# Tuning a nanobody against a clostridial thioredoxin family protein

The target is a thioredoxin family protein from Clostridia.

Target sequence: MALFGFGKKKEGATKPACACSCGCSAPEVDAATPTQGCCQGQGRWTIKVLGTGCASCHKLLEHTQAAVSQMGLDAQVEYVQDMAQIAGYGVMSLPALVVNDQVVSTGKVLKPAEVEAMLRNLGC

Starting nanobody, numbered sequentially along the chain: QLQLVESGGGLVQAGGSLRLSCTASGSVFLEGWFRQGPGKEREFVAVIIVDDGTTYYVDSVKGRFTISRDNAKNTLYLQMNSLKSEDTAVYYCAAMDKYNPHYAYWGKGTRVTVSS

Backbone model:
Amino acid sequence: MALFGFGKKKEGATKPACACSCGCSAPEVDAATPTQGCCQGQGRWTIKVLGTGCASCHKLLEHTQAAVSQMGLDAQVEYVQDMAQIAGYGVMSLPALVVNDQVVSTGKVLKPAEVEAMLRNLGC
Amino acid sequence: QLQLVESGGGLVQAGGSLRLSCTASGSVFLEGWFRQGPGKEREFVAVIIVDDGTTYYVDSVKGRFTISRDNAKNTLYLQMNSLKSEDTAVYYCAAMDKYNPHYAYWGKGTRVTVSS
């Protein structure tokens, strides 16, 4: 049940000079989604796919990249394979998806549409 | 099938200490503790990387809880000191199998109640 219980960071994974708990430097997508799960007026999204290099892990990476591209979201997508970094997120199954330091999925290969829906729920 | 068996839960007064144990039946890559308080979702508490001993904790327990492992006994521990009422929860041992990291394995849980 590794989900949203990761409490290492919270508030402001991206700390801004302006509104919202995140960055103001250039929310190119205009974080037009101000209210809940995502900082309004925030800068670039940080998205990480955690995995050990397996086929499922690469598939989630591809699907995440496709979703970000289809949404036109200004996001940095990183593939993290280092176990020390992975462990720091408190996940027990892979692949995992981390959005702005929040674990949003574990042990699943989300389809591109599912990743989009999840990002929209986070205020994208 | 990896099996995890927890023990050591109980009732303790605030400020007290308790030590949880979890014995695994096979090889694990990551092992950790999660907890679910009344009316809350299960949350991460602490994790250890078996091969090198690196640990991570949720902020609310740093300095009070210590995760450790006896690799010869394949047993994970959580030493809980300075307990607070908000630490009341069912505590679950969880593991990532060395050979099957796609599925999390969970124990049945052990209850910890901290009375004021």

Every structure and binding outcome here is a computational prediction, not an assay result.

## 1. Y56W/Y103H

Q: Would you expect Y56W/Y103H to loosen the binder's hold on the target?

A: No, the predicted hold is about the same, so the starting design remains the parent sequence. Binder Trp56 keeps tyrosine's packing against target Ala84, Ala87 and Gly88 but loses its hydrogen bond to the Ala84 backbone, suggesting that bond is dispensable. Either residue at binder position 103 only grazes the target.

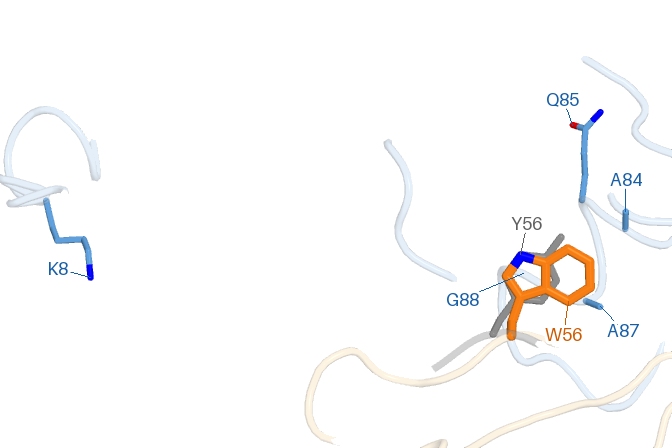
Y56W near target Ala84, Ala87 and Gly88, with the old side chain gray, the new one orange and target residues blue. Dashes in these pictures mark polar contacts in a single prediction; some don't hold up in repeat predictions, and the text doesn't count them.

## 2. H102V

Q: Does H102V favor binding or disfavor it?

A: It strongly disfavors predicted binding. Binder His102, in the CDR3 loop, rests against target Cys54 and hydrogen-bonds to the backbone of target Leu94. Valine's side chain cannot form such a bond, which may explain why no reliable pose emerges.

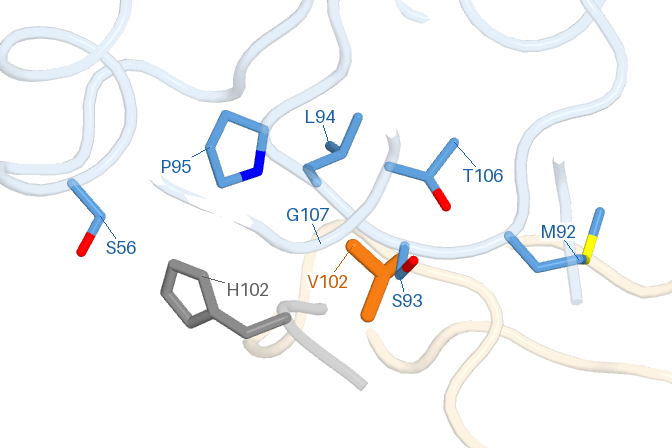
H102V overlaid on the earlier pose, near target Ser93, Leu94 and Pro95.

## 3. F29Y/M96S

Q: Relative to the parent sequence, is F29Y/M96S a tighter or a looser binder?

A: Looser, the prediction says, and its placement is uncertain. Binder Phe29 had touched target Met83, while binder Met96 lay across target Met92, Ser93 and Leu94. Small, polar serine probably cannot cover that stretch, though either replacement could be responsible.

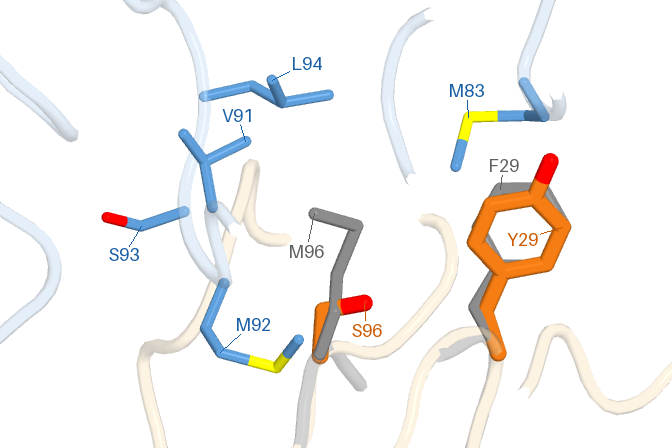
F29Y/M96S overlaid on the earlier pose, near target Met83, Met92 and Leu94.

## 4. I49L/A94Y

Q: Does I49L/A94Y retain, exceed or fall short of the parent sequence's binding?

A: It is predicted to fall far short, with no dependable pose. In the parent sequence, binder Ile49 meets target Ala84 and Ala87, and binder Ala94 sits against target Met92. Tyrosine may be too bulky there, although leucine's different branching could also matter.

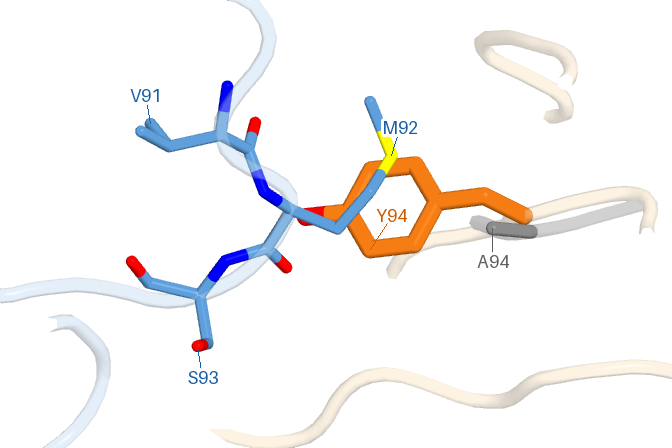
A94Y overlaid on the earlier pose, beside target Val91, Met92 and Ser93.

## 5. P101L

Q: Would you expect P101L to weaken the binder's grip?

A: Yes, the modelled grip weakens sharply. Binder Pro101 shares a backbone-to-backbone hydrogen bond with target Leu94, while the candidate cannot be placed with confidence. Leucine can make backbone bonds too, so the contacts leave the loss unexplained.

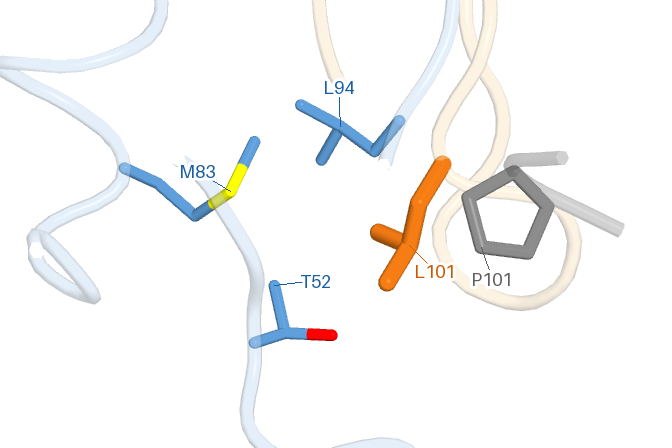
P101L with target Thr52, Met83 and Leu94.

## 6. Y56F/Y103E

Q: Does Y56F/Y103E help binding or hinder it?

A: It helps predicted binding, and this candidate becomes the parent sequence. Binder Phe56 gives up the hydrogen bond to target Ala84 but still covers that residue, Ala87 and Gly88, a helical patch whose small residues may suit a flat ring. Binder Glu103, like tyrosine, only brushes target Met92 and Ser93. Neither change obviously explains the gain.

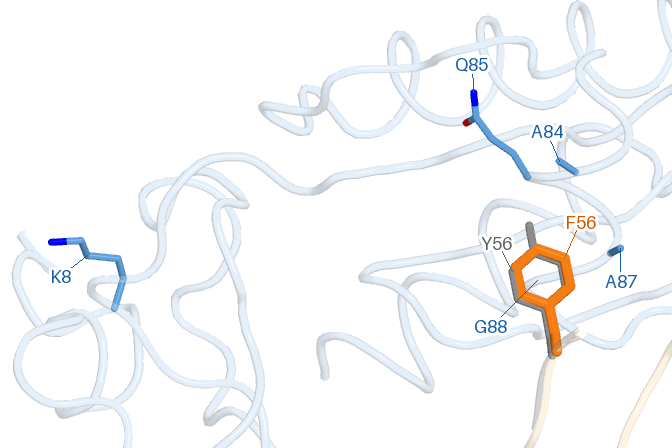
Y56F beside target Ala84, Ala87 and Gly88.

## 7. A104H

Q: Is the A104H candidate tighter or looser than the parent sequence?

A: Looser, as modelled. Binder Ala104 packs against target Met92, whereas histidine instead hydrogen-bonds to target Ser93. The new polar contact apparently does not repay the loss of a small, nonpolar one.

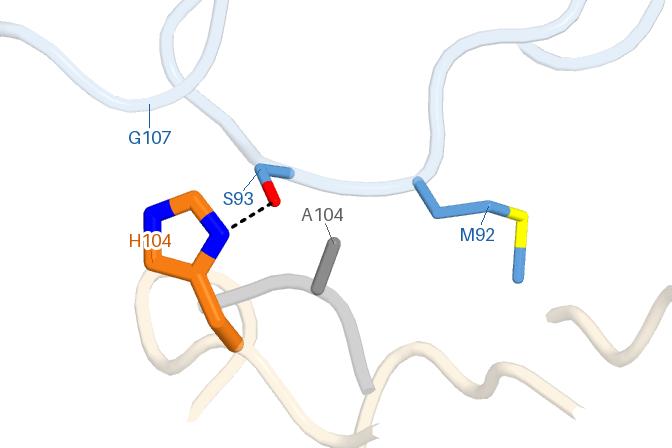
A104H with target Met92, Ser93 and Gly107.

## 8. E31L/V47W

Q: Does E31L/V47W match, exceed or fall short of the parent sequence?

A: Its computed binding falls short. Binder Leu31 loses glutamate's faint touch on target Met92. Binder Trp47 keeps valine's contact with target Ala87, adding packing on target Met92 and a hydrogen bond to the target's Val91 backbone. Binder Pro101 and Trp106 gain packing too, so the contacts do not explain the decline.

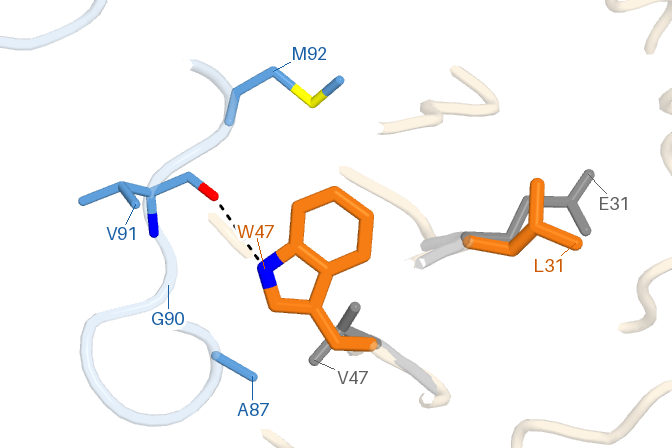
E31L/V47W near target Ala87, Val91 and Met92, with the old binder overlaid on the new pose.

## 9. A95W/P101Y

Q: Would you expect A95W/P101Y to loosen the hold?

A: Yes, the predicted hold loosens. Binder Tyr101 keeps the backbone bond to target Leu94 and adds packing there and on target Thr52, but binder Leu30 loses target Met83. Binder Trp95, like alanine, hardly reaches target Met92. The added bulk may shift the binder's loops.

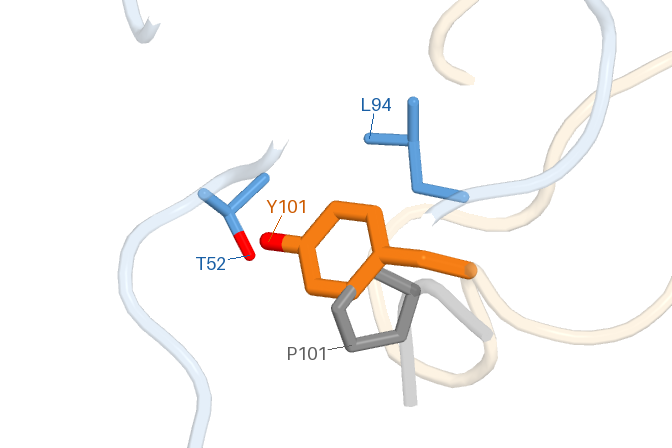
P101Y beside target Thr52 and Leu94.

## 10. A94L/A95D

Q: Does A94L/A95D favor binding or disfavor it?

A: It heavily disfavors computed binding and leaves no trustworthy pose. At the base of the binder's CDR3, Ala94 had packed against target Met92 and Ala95 had grazed it. Crowding at position 94 is again plausible, but aspartate's charge could contribute.

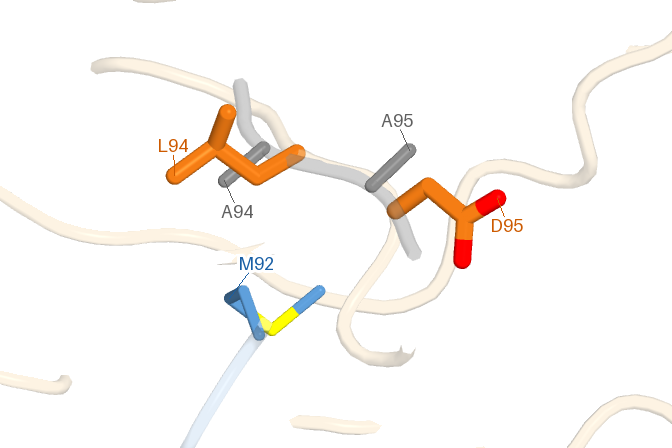
A94L/A95D overlaid on the earlier pose, beside target Met92.

## 11. L30M/P101N

Q: Compared with the parent sequence, does L30M/P101N bind more tightly or more loosely?

A: More loosely, by prediction. Binder Met30 adds target Met92 to leucine's contacts with target Met83 and Ala87. However, binder Asn101 loses the backbone bond to target Leu94, and binder Met96 loses target Ser93. A less settled CDR3 may outweigh the extra packing.

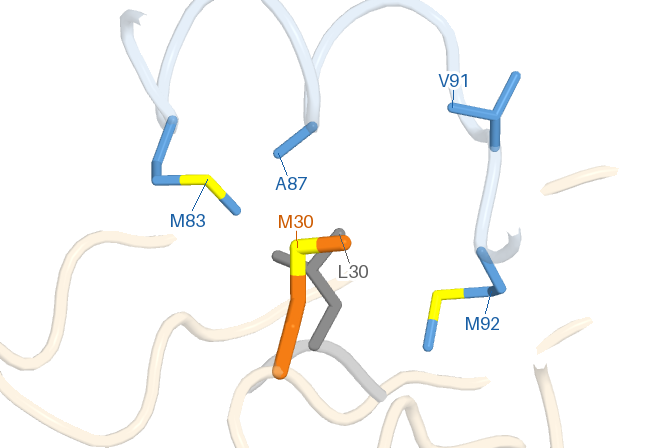
L30M among target Met83, Ala87 and Met92.

## 12. I49Y/F56L

Q: Does I49Y/F56L retain, surpass or trail the parent sequence's binding?

A: It is predicted to trail far behind, without a convincing pose. Binder Ile49 and Phe56 had together covered target Met83, Ala84, Ala87 and Gly88. Enlarging one side chain while removing the other's ring may spoil their fit against this helix.

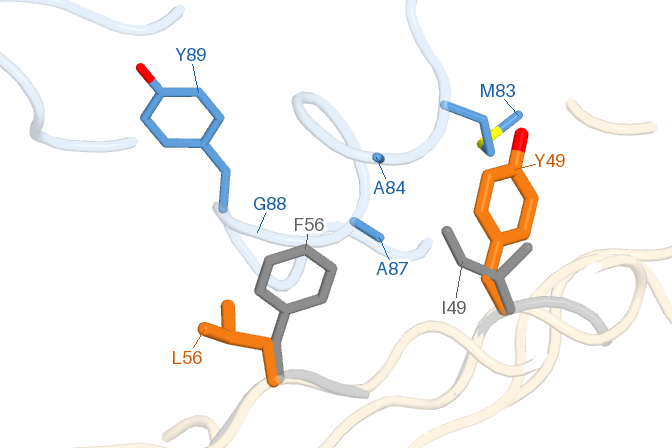
I49Y/F56L overlaid on the earlier pose, near target Met83, Ala84, Ala87 and Gly88.

## 13. F29L

Q: Would you expect F29L to loosen the binder's hold?

A: No, the predicted hold tightens, and this replacement joins the parent sequence. Binder Phe29, in CDR1, no longer has a consistent target contact, while leucine lightly touches target Met83. The smaller hydrophobic side chain may fit more easily, though so faint a contact explains little.

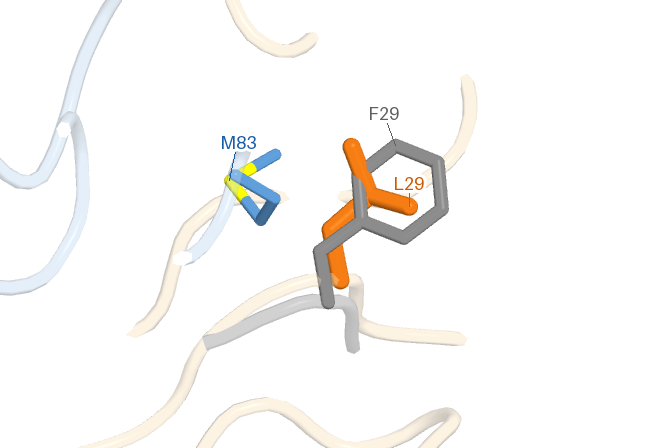
F29L beside target Met83.

## 14. L30G/V47I

Q: Does L30G/V47I work for binding or against it?

A: Strongly against it, as modelled. Binder Gly30 loses leucine's packing on target Ala87, while binder Ile47 keeps its own contact there and adds target Met92. Binder Ile49 and Met96 also lose target Ala84 and Ser93, respectively. Glycine may leave a gap and a more flexible loop, though its effect is not isolated.

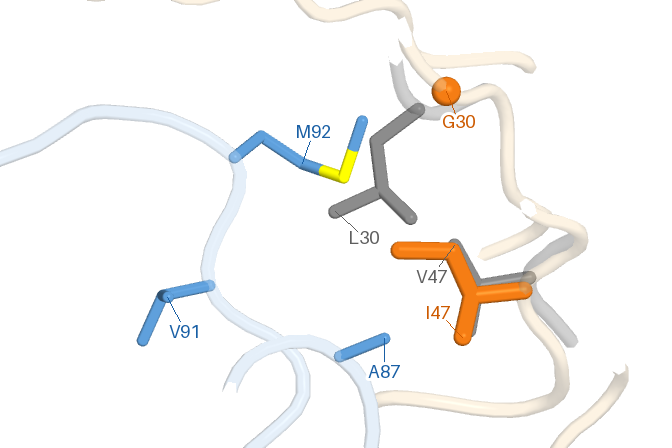
L30G/V47I with target Ala87, Val91 and Met92.

## 15. G32S/V47P

Q: Is G32S/V47P a tighter or a looser binder than the parent sequence?

A: Tighter, by prediction, so both replacements carry forward. Binder Ser32 packs against target Met92, which glycine only skimmed. Binder Pro47 preserves valine's contact with target Ala87, and binder Leu29 settles against target Met83. Serine may fill a small gap, but the credit belongs to the pair.

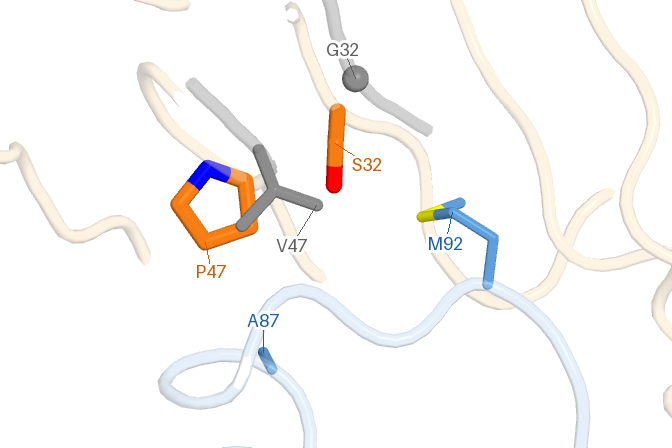
G32S/V47P beside target Ala87 and Met92.

## 16. D97S/P101L

Q: Does D97S/P101L retain, exceed or fall short of the parent sequence's binding?

A: It is predicted to exceed it and becomes the parent sequence. Binder Leu101 keeps the backbone bond to target Leu94 and adds packing on target Thr52. Binder position 97 has no lasting target contact before or after. Since P101L alone fared poorly in candidate 5, leucine's value seems to depend on Ser97, the intervening replacements, or both.

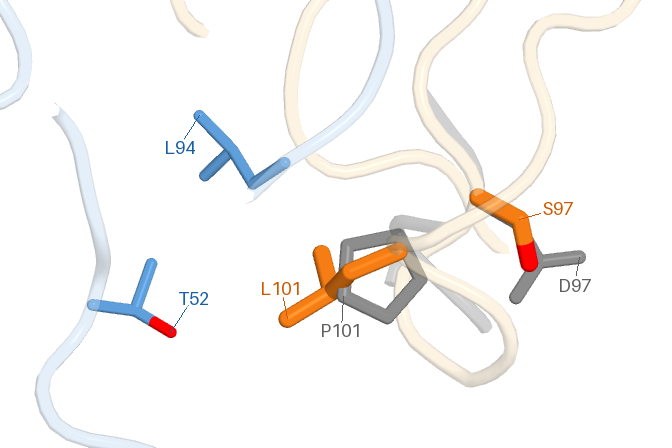
D97S/P101L with target Thr52 and Leu94.

## 17. I49V/L101V

Q: Would you expect I49V/L101V to weaken the grip?

A: No, the computed grip is about unchanged, and the parent sequence stays. Binder Val49 keeps target Met83 but loses Ala84 and Ala87, where binder Thr54 and Phe56 gain contacts. Binder Val101 retains the backbone bond and shifts its packing from target Thr52 to Leu94, while binder Leu29 loses target Met83. Gains and losses appear to balance.

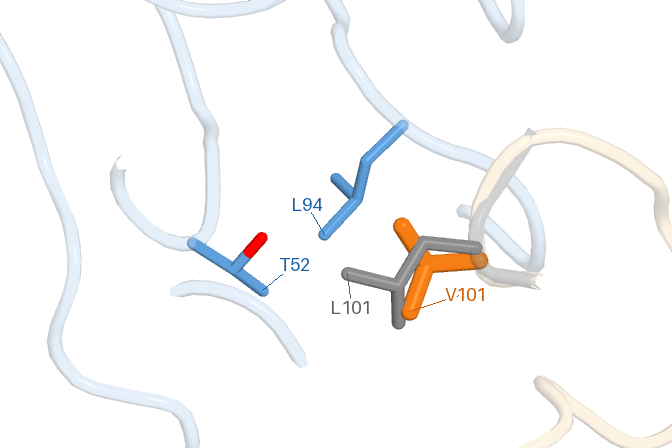
L101V near target Thr52 and Leu94, with the old binder overlaid on the new pose.

## What this target wants from a binder

The best design is candidate 16, carrying F29L/G32S/V47P/Y56F/D97S/P101L/Y103E. It is predicted to bind far better than the starting nanobody, with a confidently modelled interface.

Final sequence: QLQLVESGGGLVQAGGSLRLSCTASGSVLLESWFRQGPGKEREFVAPIIVDDGTTFYVDSVKGRFTISRDNAKNTLYLQMNSLKSEDTAVYYCAAMSKYNLHEAYWGKGTRVTVSS

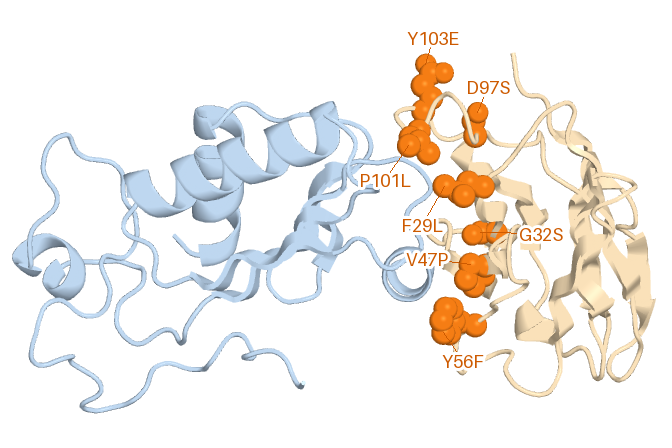
The final complex, with the target pale blue, the binder pale orange and side chains that differ from the start as orange spheres.

The predictions favor nonpolar cover for the target helix around Met83 to Gly88, supplied by binder Leu29, Leu30, Pro47, Ile49 and an aromatic ring at position 56. In the adjoining target loop, Gly90 meets binder Phe44, and Met92 is surrounded by binder Ser32, Phe34, Ala94, Met96 and Ala104. Small side chains appear to suit binder positions 32, 94 and 104, and a long hydrophobic one position 96.

They also favor hydrogen bonds to the backbone of target Leu94, from binder His102 and the backbone at binder position 101, where the preferred side chain depends on the surrounding sequence.

The predictions argue against losing those bonds and, on the less certain evidence of paired replacements, against enlarging binder Ala94 or shrinking binder Leu30 or Met96. Extra contacts alone do not ensure better predicted binding.